# Reading a greasy groove: a minibinder against a TnsA-like endonuclease subunit

A tryptophan in a loop of the target stands out at this site: a broad, flat, greasy surface beside a helix lined with leucines and an exposed strand edge. The target is a TnsA-like heteromeric transposase endonuclease subunit from Micrococcus, and the chain shown may be only one of its domains. The binder is a 71-residue minibinder. Everything below, structures and outcomes alike, is computed; nothing has been measured.

Target sequence: MESGLEHGLLLHLDRDPTVTWLLAQPACLHFAAPDGKRRRHVPDLLSIDREGTVCLWDARPSRRQDEGFLVAAAITEACAGLLGWEYRIHSGHGPAYEANLRWLAGFRAAMPWYPVAGQRLERLLAGHGRSVSEVFAADDGTGELISGLWHHVWSGQVAADLDASLASSTRVRWAG

Starting binder sequence: RQSFEFDLEEGATIVRRQRLSDDAELIIIVDRDPDGRPILTVVLLDDDGDYVEMTFPDLDEDDLDLFELDE

The predicted pose of the binder on its target:
Amino acid sequence: MESGLEHGLLLHLDRDPTVTWLLAQPACLHFAAPDGKRRRHVPDLLSIDREGTVCLWDARPSRRQDEGFLVAAAITEACAGLLGWEYRIHSGHGPAYEANLRWLAGFRAAMPWYPVAGQRLERLLAGHGRSVSEVFAADDGTGELISGLWHHVWSGQVAADLDASLASSTRVRWAG
Amino acid sequence: RQSFEFDLEEGATIVRRQRLSDDAELIIIVDRDPDGRPILTVVLLDDDGDYVEMTFPDLDEDDLDLFELDE
Repeated sequence: MESGLEHGLLLHLDRDPTVTWLLAQPACLHFAAPDGKRRRHVPDLLSIDREGTVCLWDARPSRRQDEGFLVAAAITEACAGLLGWEYRIHSGHGPAYEANLRWLAGFRAAMPWYPVAGQRLERLLAGHGRSVSEVFAADDGTGELISGLWHHVWSGQVAADLDASLASSTRVRWAG
Repeated sequence: RQSFEFDLEEGATIVRRQRLSDDAELIIIVDRDPDGRPILTVVLLDDDGDYVEMTFPDLDEDDLDLFELDE
């Protein structure tokens, strides 16, 4: 239902370098609700991190966390705990962060020029950060440095403050 | 007790069974799809016969390690 919030969570986890595996709709729970009726719930995601920690996720805005959802969440959390796993409810990120992830996700797929653009960015950003506009000015007219910048911000090789809207004045730096 | 006799599909097996308290029991059941890939169900059963079922239908064999099976 709330595909936008779930999609934002997916992008956040997909970008996280400590997350090694993601599975959408990993399981279906069937349970008896307090009213005696059988209900079902499908958690939105399962993640596994580099340390082997398994986490089940539901994406639901706080305003839509009604009693029925909270019962399902409590049962999901209990089942996860018995398996030695974590359970988390994602209620959203800040609007700038969400927008930035959607922008950067367009540069996720590998392109042939991204490694060379990375070498150029490393040299350009050596020793101190620069603004996005300064990086854009260094492009040779092909756009390869520009798209390479965004790809390497997505990958984390170039650091930027993603809690503020990305703009021409945004400072970027090489993450060592 | 009722989850143990809860009409297991032919070929399904109990691969972990653990008493959690005087009132609750955890059971993990593995069945196989036609390609031989595991379908895993976690059952939490209380003494009143109420139960929670959580089914993972899309695992491969290496994913079974996530469940700490005692086989």

The tryptophan is the target's Trp85, and the helix leucines are its Leu82 and Leu83. The binder's fourth strand lies along the target strand holding Cys28 and His30, joined to it by backbone hydrogen bonds from Glu53 and Thr55. Binder Phe56, on that strand, and Leu66 and Phe67, on the helix, all reach Trp85. Binder Leu20, Val42 and Leu44 cover the two leucines.

Each candidate below carries two substitutions and is compared with the parent sequence, the best design so far. A candidate becomes the new parent only if it is predicted to bind better.

## 1. Positions 42 and 67

Do valine 42 to alanine and phenylalanine 67 to isoleucine improve complementarity at the interface with the target? In the parent sequence, strand residue Val42 rests on the target's Leu83, while helix residue Phe67 touches both Leu83 and Trp85.

Result: No, binding is predicted to worsen, and by a wide margin. The parent sequence stays. The model cannot settle how this candidate sits on the target, so its new contacts cannot be read. Both substitutions shrink greasy side chains, which probably weakens the grip on Leu83, but the two effects cannot be separated.

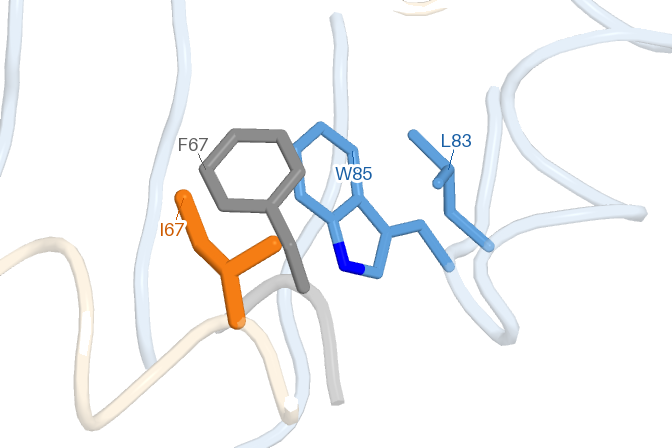
Phenylalanine 67 (gray) to isoleucine (orange), with the variant laid onto the earlier design's pose and the target's Leu83 and Trp85 in blue. Each close-up shows one of several predicted models, with close polar atoms joined by dashes; the discussion ignores those that don't recur across predictions.

## 2. Positions 56 and 66

Which direction does the affinity for the target move with phenylalanine 56 to isoleucine and leucine 66 to methionine? Phe56 sits on the target's Ala27 and Trp85. Leu66 touches Ile48, and its backbone hydrogen-bonds to Trp85.

Result: Downward, the model predicts, so the parent sequence stays. Ile56 keeps Ala27 and Trp85 and adds Pro26. Met66 keeps Ile48 and reaches Trp21, but its backbone bond to Trp85 is gone. That lost bond may matter, as may the missing aromatic ring at position 56.

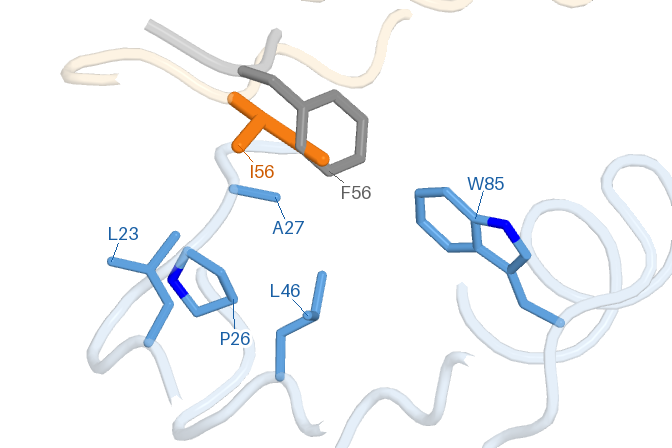
Phenylalanine 56 (gray) to isoleucine (orange), near the target's Leu23, Pro26, Ala27, Leu46 and Trp85 (blue).

## 3. Positions 55 and 63

Give a verdict on threonine 55 to valine with aspartate 63 to lysine: tighter, looser, or same binding? Thr55 bonds backbone to backbone with the target's Cys28. Asp63, on the helix, only grazes Trp21.

Result: Tighter, by prediction. Both substitutions are carried forward into a new parent sequence. Val55 keeps the backbone bond to Cys28, and Lys63 now lies against Trp21 and Ile48. Lysine's longer chain plausibly provides that added contact, though the pair was tried together and the credit cannot be divided.

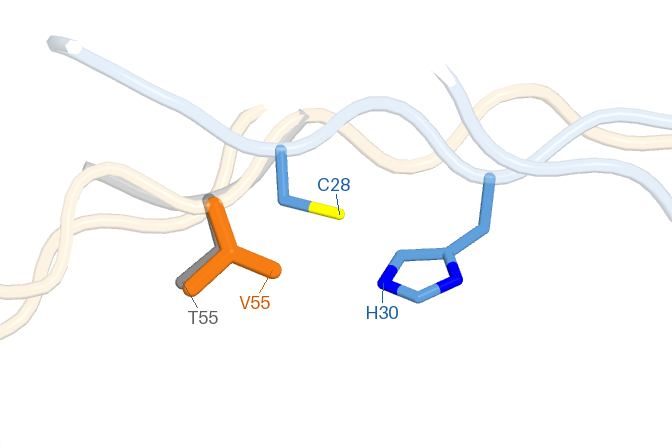
Threonine 55 (gray) to valine (orange), beside the target's Cys28 and His30 (blue).

## 4. Positions 50 and 67

Do aspartate 50 to glutamate and phenylalanine 67 to tyrosine improve complementarity at the interface with the target? Asp50 makes only a marginal contact with the target's Ala32; Phe67 covers Leu83 and Trp85.

Result: No, binding is predicted to worsen greatly, and the parent sequence stays. Glu50 is as marginal as Asp50 was, but Tyr67 holds no lasting contact with the target. Neighboring Leu66 loses both Ile48 and its backbone bond to Trp85, while Ile28 gains Leu83 and Leu64 gains Trp85. Tyrosine's polar hydroxyl is probably unwelcome in this greasy pocket.

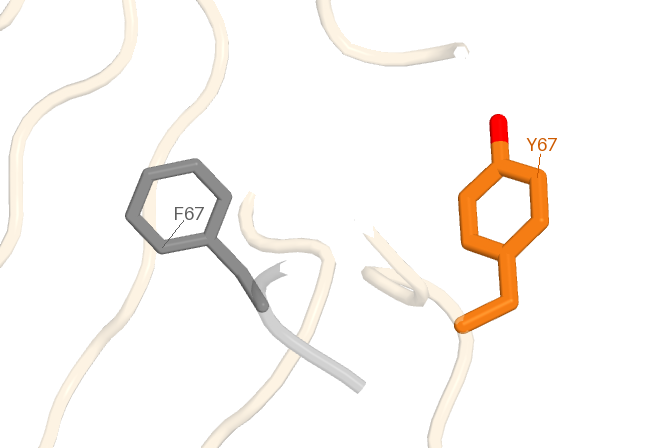
Phenylalanine 67 (gray) to tyrosine (orange), with the old binder laid onto the new pose; no target residue is close enough to be drawn.

## 5. Positions 14 and 54

Which direction does the affinity for the target move with isoleucine 14 to leucine and methionine 54 to isoleucine? Ile14 has no steady contact with the target. Met54, on the pairing strand, covers Ala27 and Leu29.

Result: Downward, according to the model; the parent sequence stays. Leu14 still touches nothing on the target. Ile54 keeps Leu29 but trades Ala27 for Cys79. Val42 and Phe67 both lose Leu83, and Leu66 loses its backbone bond to Trp85, although Leu44 gains Cys79. Isoleucine's shorter, branched side chain may fill this spot less well than methionine's.

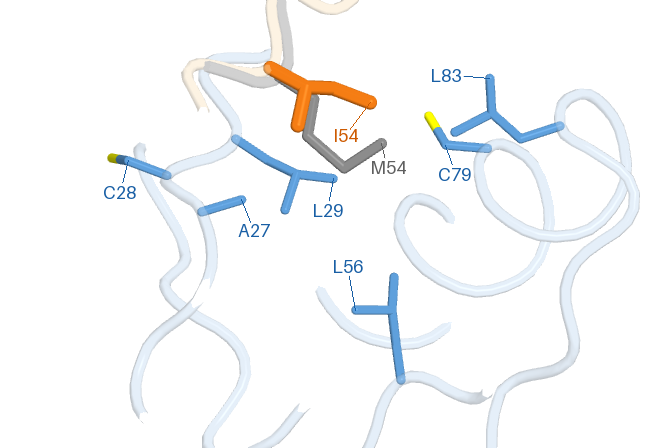
Methionine 54 (gray) to isoleucine (orange), near the target's Ala27, Cys28, Leu29, Leu56, Cys79 and Leu83 (blue).

## 6. Positions 16 and 67

Give a verdict on arginine 16 to glutamate with phenylalanine 67 to leucine: tighter, looser, or same binding? Arg16 brushes the target's Leu82 and Leu83, and Phe67 sits on Leu83 and Trp85.

Result: Looser, with a large predicted loss. The parent sequence stays. Glu16 has no steady contact. Leu67 keeps Trp85 and finds Leu46 and Val54, but gives up Leu83. Lys63 also loses Ile48, and Leu66 its backbone bond. Leucine is greasy but not aromatic, which may be why it is a poor stand-in here; the charge reversal at position 16 could contribute too.

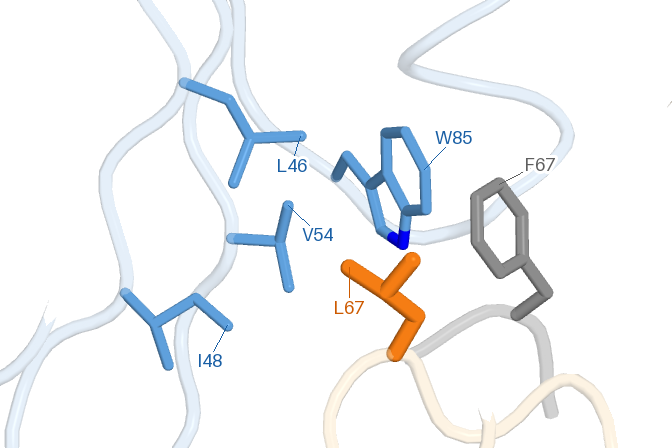
Phenylalanine 67 (gray) to leucine (orange), with the old binder laid onto the new pose and the target's Leu46, Ile48, Val54 and Trp85 in blue.

## 7. Positions 20 and 67

Do leucine 20 to phenylalanine and phenylalanine 67 to histidine improve complementarity at the interface with the target? Leu20, on the first strand, rests on the target's Leu82; Phe67 touches Leu83 and Trp85.

Result: No, binding is predicted to be far worse, so the parent sequence stays. The model gives no dependable placement for this candidate, and its contacts stay unknown. Histidine keeps an aromatic ring but makes it polar, a likely handicap among leucines. The bulkier Phe20 may also share the blame.

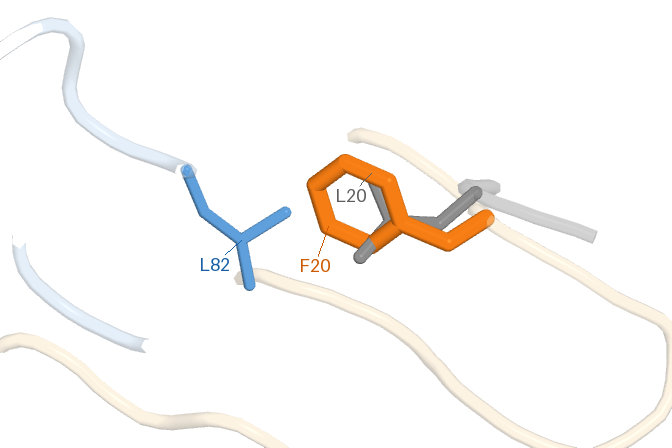
Leucine 20 (gray) to phenylalanine (orange), beside the target's Leu82 (blue).

## 8. Positions 44 and 63

Which direction does the affinity for the target move with leucine 44 to isoleucine and lysine 63 to arginine? Leu44 covers the target's Leu82, and Lys63 lies against Trp21 and Ile48.

Result: Nowhere much; the prediction stays about level, and the parent sequence is kept. Ile44 holds Leu82 and adds Cys79, while Arg63 holds Trp21 but drops Ile48. Both exchanges preserve the character of the side chain, greasy for greasy and positive for positive, which fits the small effect.

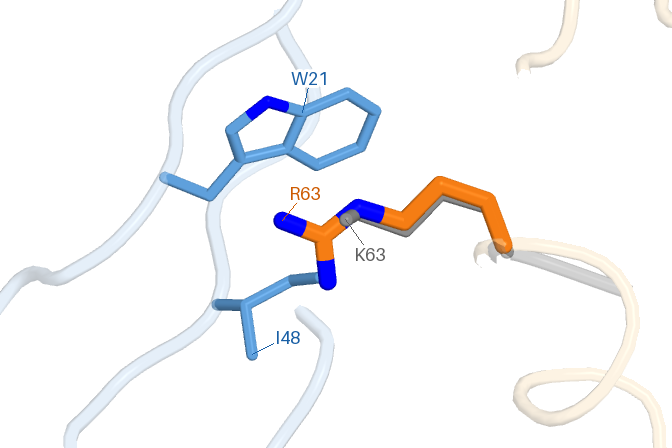
Lysine 63 (gray) to arginine (orange), near the target's Trp21 and Ile48 (blue).

## 9. Positions 53 and 54

Give a verdict on glutamate 53 to leucine with methionine 54 to glutamate: tighter, looser, or same binding? Glu53 bonds backbone to backbone with the target's His30, and Met54 covers Ala27 and Leu29.

Result: Looser, by a large predicted margin; the parent sequence stays. The model finds no reliable pose, so the new contacts are unknown. A likely reason is that Glu54 would set a negative charge against greasy Ala27 and Leu29.

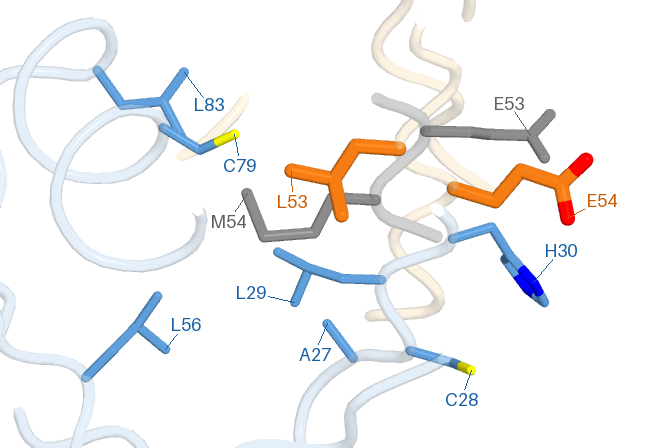
Glutamate 53 to leucine and methionine 54 to glutamate (old gray, new orange), with the variant laid onto the earlier design's pose near the target's Ala27, Cys28, Leu29, His30, Leu56, Cys79 and Leu83 (blue).

## 10. Positions 63 and 67

Do lysine 63 to aspartate and phenylalanine 67 to asparagine improve complementarity at the interface with the target? Lys63 touches the target's Trp21 and Ile48, and Phe67 touches Leu83 and Trp85.

Result: No, binding is predicted to worsen, and the parent sequence stays. Asp63 keeps Trp21 but not Ile48, and Asn67 has no steady contact. Leu66 again loses Ile48 and its bond to Trp85. Ala24 gains Leu82, and Leu44 gains Cys79 and Leu83, without rescuing the score the model assigns. Small, polar asparagine probably cannot replace a greasy ring.

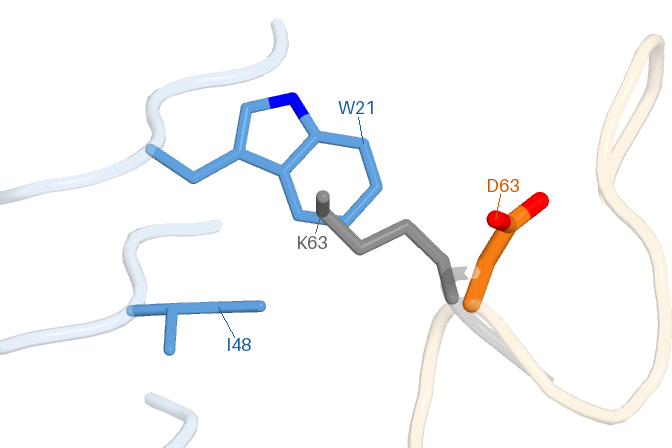
Lysine 63 (gray) to aspartate (orange), near the target's Trp21 and Ile48 (blue).

## 11. Positions 5 and 44

Which direction does the affinity for the target move with glutamate 5 to proline and leucine 44 to valine? Glu5 lies in a loop without steady target contact; Leu44 covers the target's Leu82.

Result: Upward, the model predicts. Both substitutions are carried forward into a new parent sequence, joining Val55 and Lys63. Pro5 still touches nothing on the target, and Val44 still covers Leu82. The contacts do not explain the gain, nor show which substitution supplies it.

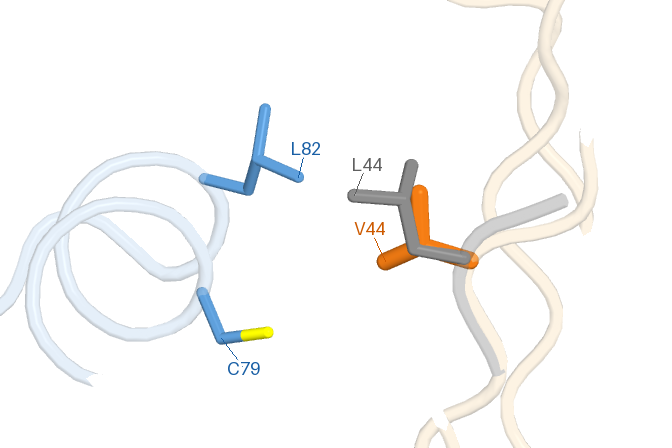
Leucine 44 (gray) to valine (orange), near the target's Cys79 and Leu82 (blue).

## 12. Positions 20 and 27

Give a verdict on leucine 20 to isoleucine with isoleucine 27 to valine: tighter, looser, or same binding? Leu20 rests on the target's Leu82, while Ile27 has no steady contact with the target.

Result: About the same, by prediction, so the parent sequence stays. Ile20 still rests on Leu82, and Val27 remains out of contact. One greasy side chain replaces another of equal size at position 20, which probably explains how little changes.

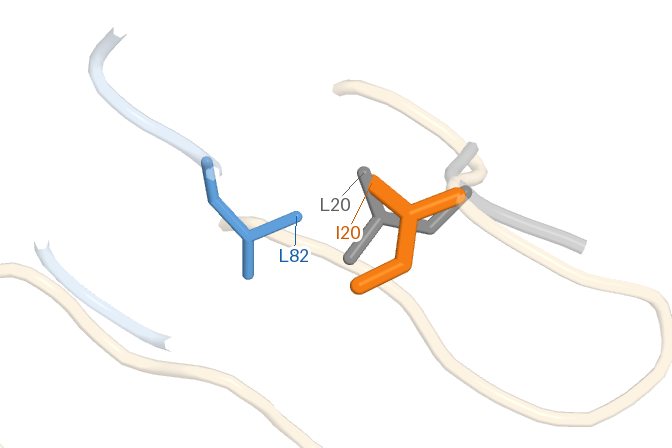
Leucine 20 (gray) to isoleucine (orange), beside the target's Leu82 (blue).

## 13. Positions 54 and 70

Do methionine 54 to isoleucine and aspartate 70 to lysine improve complementarity at the interface with the target? Met54 covers the target's Ala27 and Leu29; Asp70, in a loop near the chain's end, has no steady contact.

Result: No, binding is predicted to worsen; the parent sequence stays. Ile54 again keeps Leu29 and swaps Ala27 for Cys79, and Lys70 touches nothing. Isoleucine 54 has now appeared with two different partners, neither in contact with the target, and fared worse each time. That points to position 54, where methionine's longer, unbranched chain may suit better.

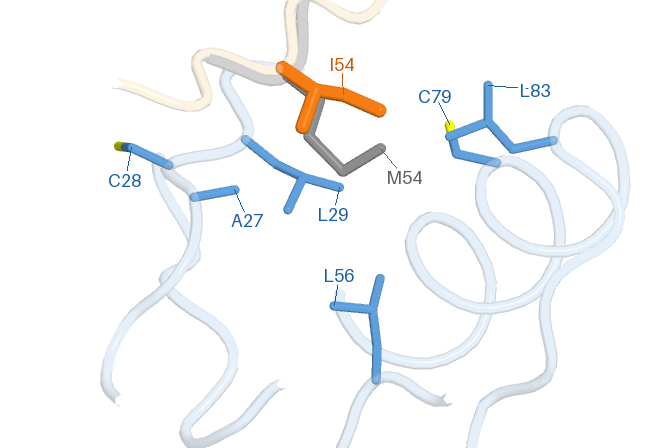
Methionine 54 (gray) to isoleucine (orange) in the updated parent, near the target's Ala27, Cys28, Leu29, Leu56, Cys79 and Leu83 (blue).

## 14. Positions 20 and 66

Which direction does the affinity for the target move with leucine 20 to isoleucine and leucine 66 to isoleucine? Leu20 rests on the target's Leu82. Leu66 touches Ile48 and holds its backbone bond to Trp85.

Result: Downward, in the model's estimate, and the parent sequence stays. Ile20 keeps Leu82. Ile66 keeps the backbone bond but exchanges Ile48 for Val54 and Trp85. Since isoleucine 20 was about neutral in candidate 12, suspicion falls on position 66, where the branched shape may fit less well.

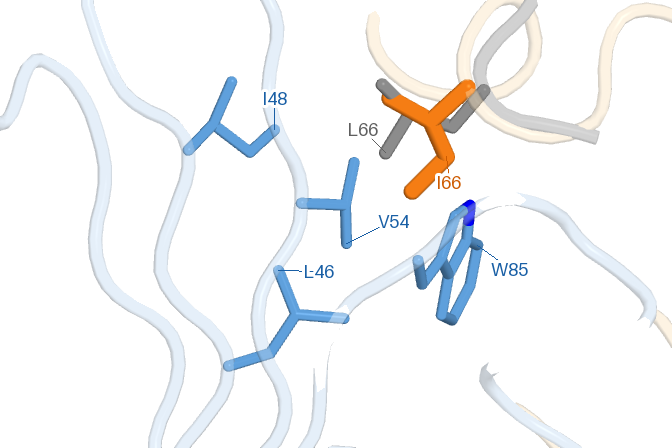
Leucine 66 (gray) to isoleucine (orange), near the target's Leu46, Ile48, Val54 and Trp85 (blue).

## 15. Positions 57 and 66

Give a verdict on proline 57 to leucine with leucine 66 to aspartate: tighter, looser, or same binding? Pro57, in a loop, just brushes the target's Pro26 and Ala27; Leu66 touches Ile48 and bonds to Trp85 through its backbone.

Result: Looser, the model predicts; the parent sequence stays. Leu57 only brushes Pro26, and Asp66 has no steady contact. Val44 loses Leu82, Val52 loses Cys79, and Phe67 trades Leu83 for Val54. Leu26 gains Leu82 and Phe56 gains Pro26. A charged aspartate is probably ill suited to a place beside Ile48.

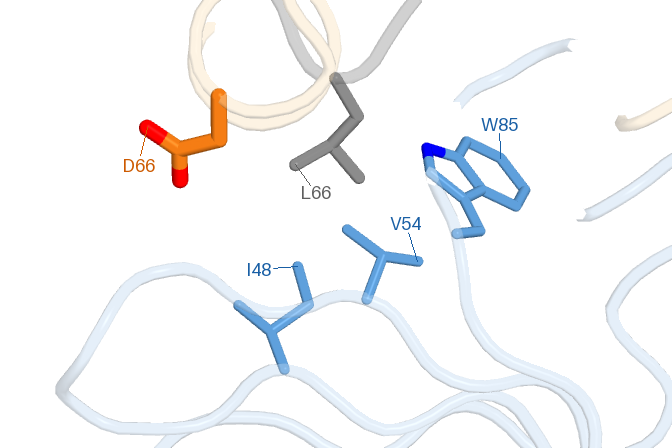
Leucine 66 (gray) to aspartate (orange), near the target's Ile48, Val54 and Trp85 (blue).

## 16. Positions 53 and 56

Do glutamate 53 to leucine and phenylalanine 56 to leucine improve complementarity at the interface with the target? Glu53 bonds to the target's His30 through its backbone, and Phe56 covers Ala27 and Trp85.

Result: No, binding is predicted to worsen, so the parent sequence stays. Leu53 keeps the backbone bond and also leans on His30; Leu56 keeps both its partners. Elsewhere, Val44 loses Leu82, Val52 loses Cys79 and Met54 loses Ala27, while Leu26 gains Leu82, Ile28 gains Leu83 and Phe67 gains Val54. Losing the aromatic ring beside Trp85 may be part of the cost.

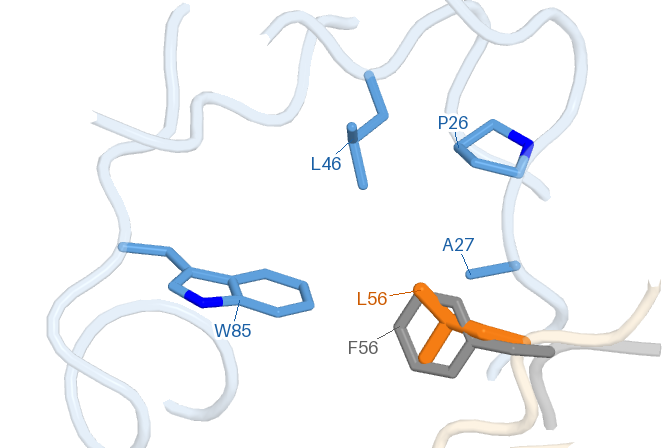
Phenylalanine 56 (gray) to leucine (orange), near the target's Pro26, Ala27, Leu46 and Trp85 (blue).

## 17. Positions 55 and 57

Which direction does the affinity for the target move with valine 55 to leucine and proline 57 to aspartate? Val55 bonds backbone to backbone with the target's Cys28, and Pro57 brushes Pro26 and Ala27.

Result: Nowhere much; it is predicted to stay about where it was, and the parent sequence is kept. Leu55 retains the bond to Cys28. Asp57 loses its light touch, while neighboring Phe56 gains Pro26. The surviving backbone bond, which does not depend on the side chain, fits the small change.

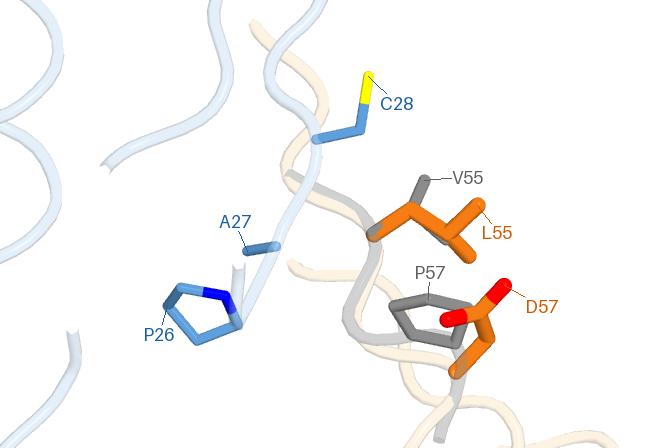
Valine 55 to leucine and proline 57 to aspartate (old gray, new orange), near the target's Pro26, Ala27 and Cys28 (blue).

## 18. Positions 42 and 57

Give a verdict on valine 42 to isoleucine with proline 57 to phenylalanine: tighter, looser, or same binding? Val42 rests on the target's Leu83, and Pro57 brushes Pro26 and Ala27.

Result: Looser, by a large predicted margin; the parent sequence stays. Ile42 still rests on Leu83, and Phe57 makes only slight contact with Leu23 and Pro26. Val52 loses Cys79. These modest shifts do not account for so large a drop.

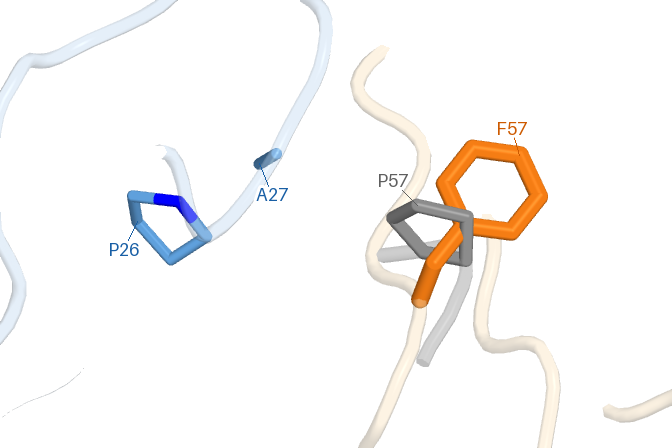
Proline 57 (gray) to phenylalanine (orange), near the target's Pro26 and Ala27 (blue).

## The final design

The best design overall is the parent sequence set by candidate 11. It differs from the start by valine 55, lysine 63, proline 5 and valine 44, and is predicted to bind far better than the starting design.

Final binder sequence: RQSFPFDLEEGATIVRRQRLSDDAELIIIVDRDPDGRPILTVVVLDDDGDYVEMVFPDLDEDKLDLFELDE

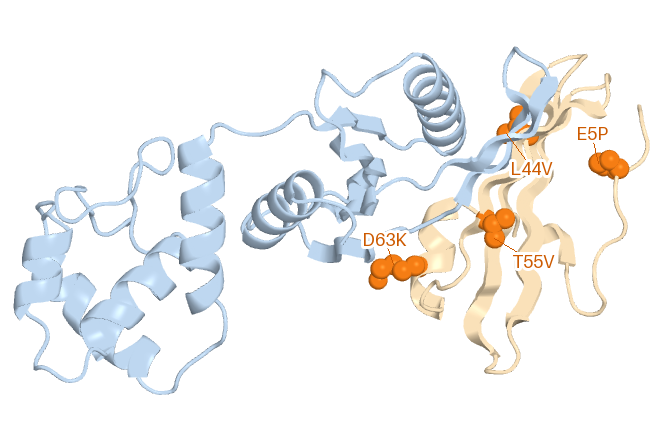
The whole final complex, with the target pale blue, the binder pale orange and the side chains that differ from the start shown as orange spheres.

## What this target wants from a binder

The predictions favor a greasy, aromatic residue at binder position 67, against the target's Leu83 and Trp85. Isoleucine, leucine, tyrosine, histidine and asparagine all accompany losses there, so phenylalanine appears to be valued for being both aromatic and nonpolar. Each came with a partner, however, so the evidence is consistent rather than isolated. Phenylalanine also looks preferable at position 56, where isoleucine and leucine fared worse in company.

At position 66, leucine is favored over methionine, isoleucine and aspartate, with isoleucine the clearest case. At position 54, methionine is favored over isoleucine and probably over glutamate. Facing Leu82, positions 20 and 44 seem to accept medium-sized greasy side chains: leucine or isoleucine at 20, and valine, leucine or isoleucine at 44. Valine at 42 is best left alone, though neither trial there isolates it.

Along the strand edge, the backbone bonds to Cys28 and His30 are worth preserving, and position 55 tolerates valine or leucine. At position 63, a long, positively charged side chain beside Trp21 and Ile48 is favored over aspartate, with lysine and arginine about equal. The predictions advise against putting charge or polarity into the greasy center, and against assuming that a retained contact means retained affinity.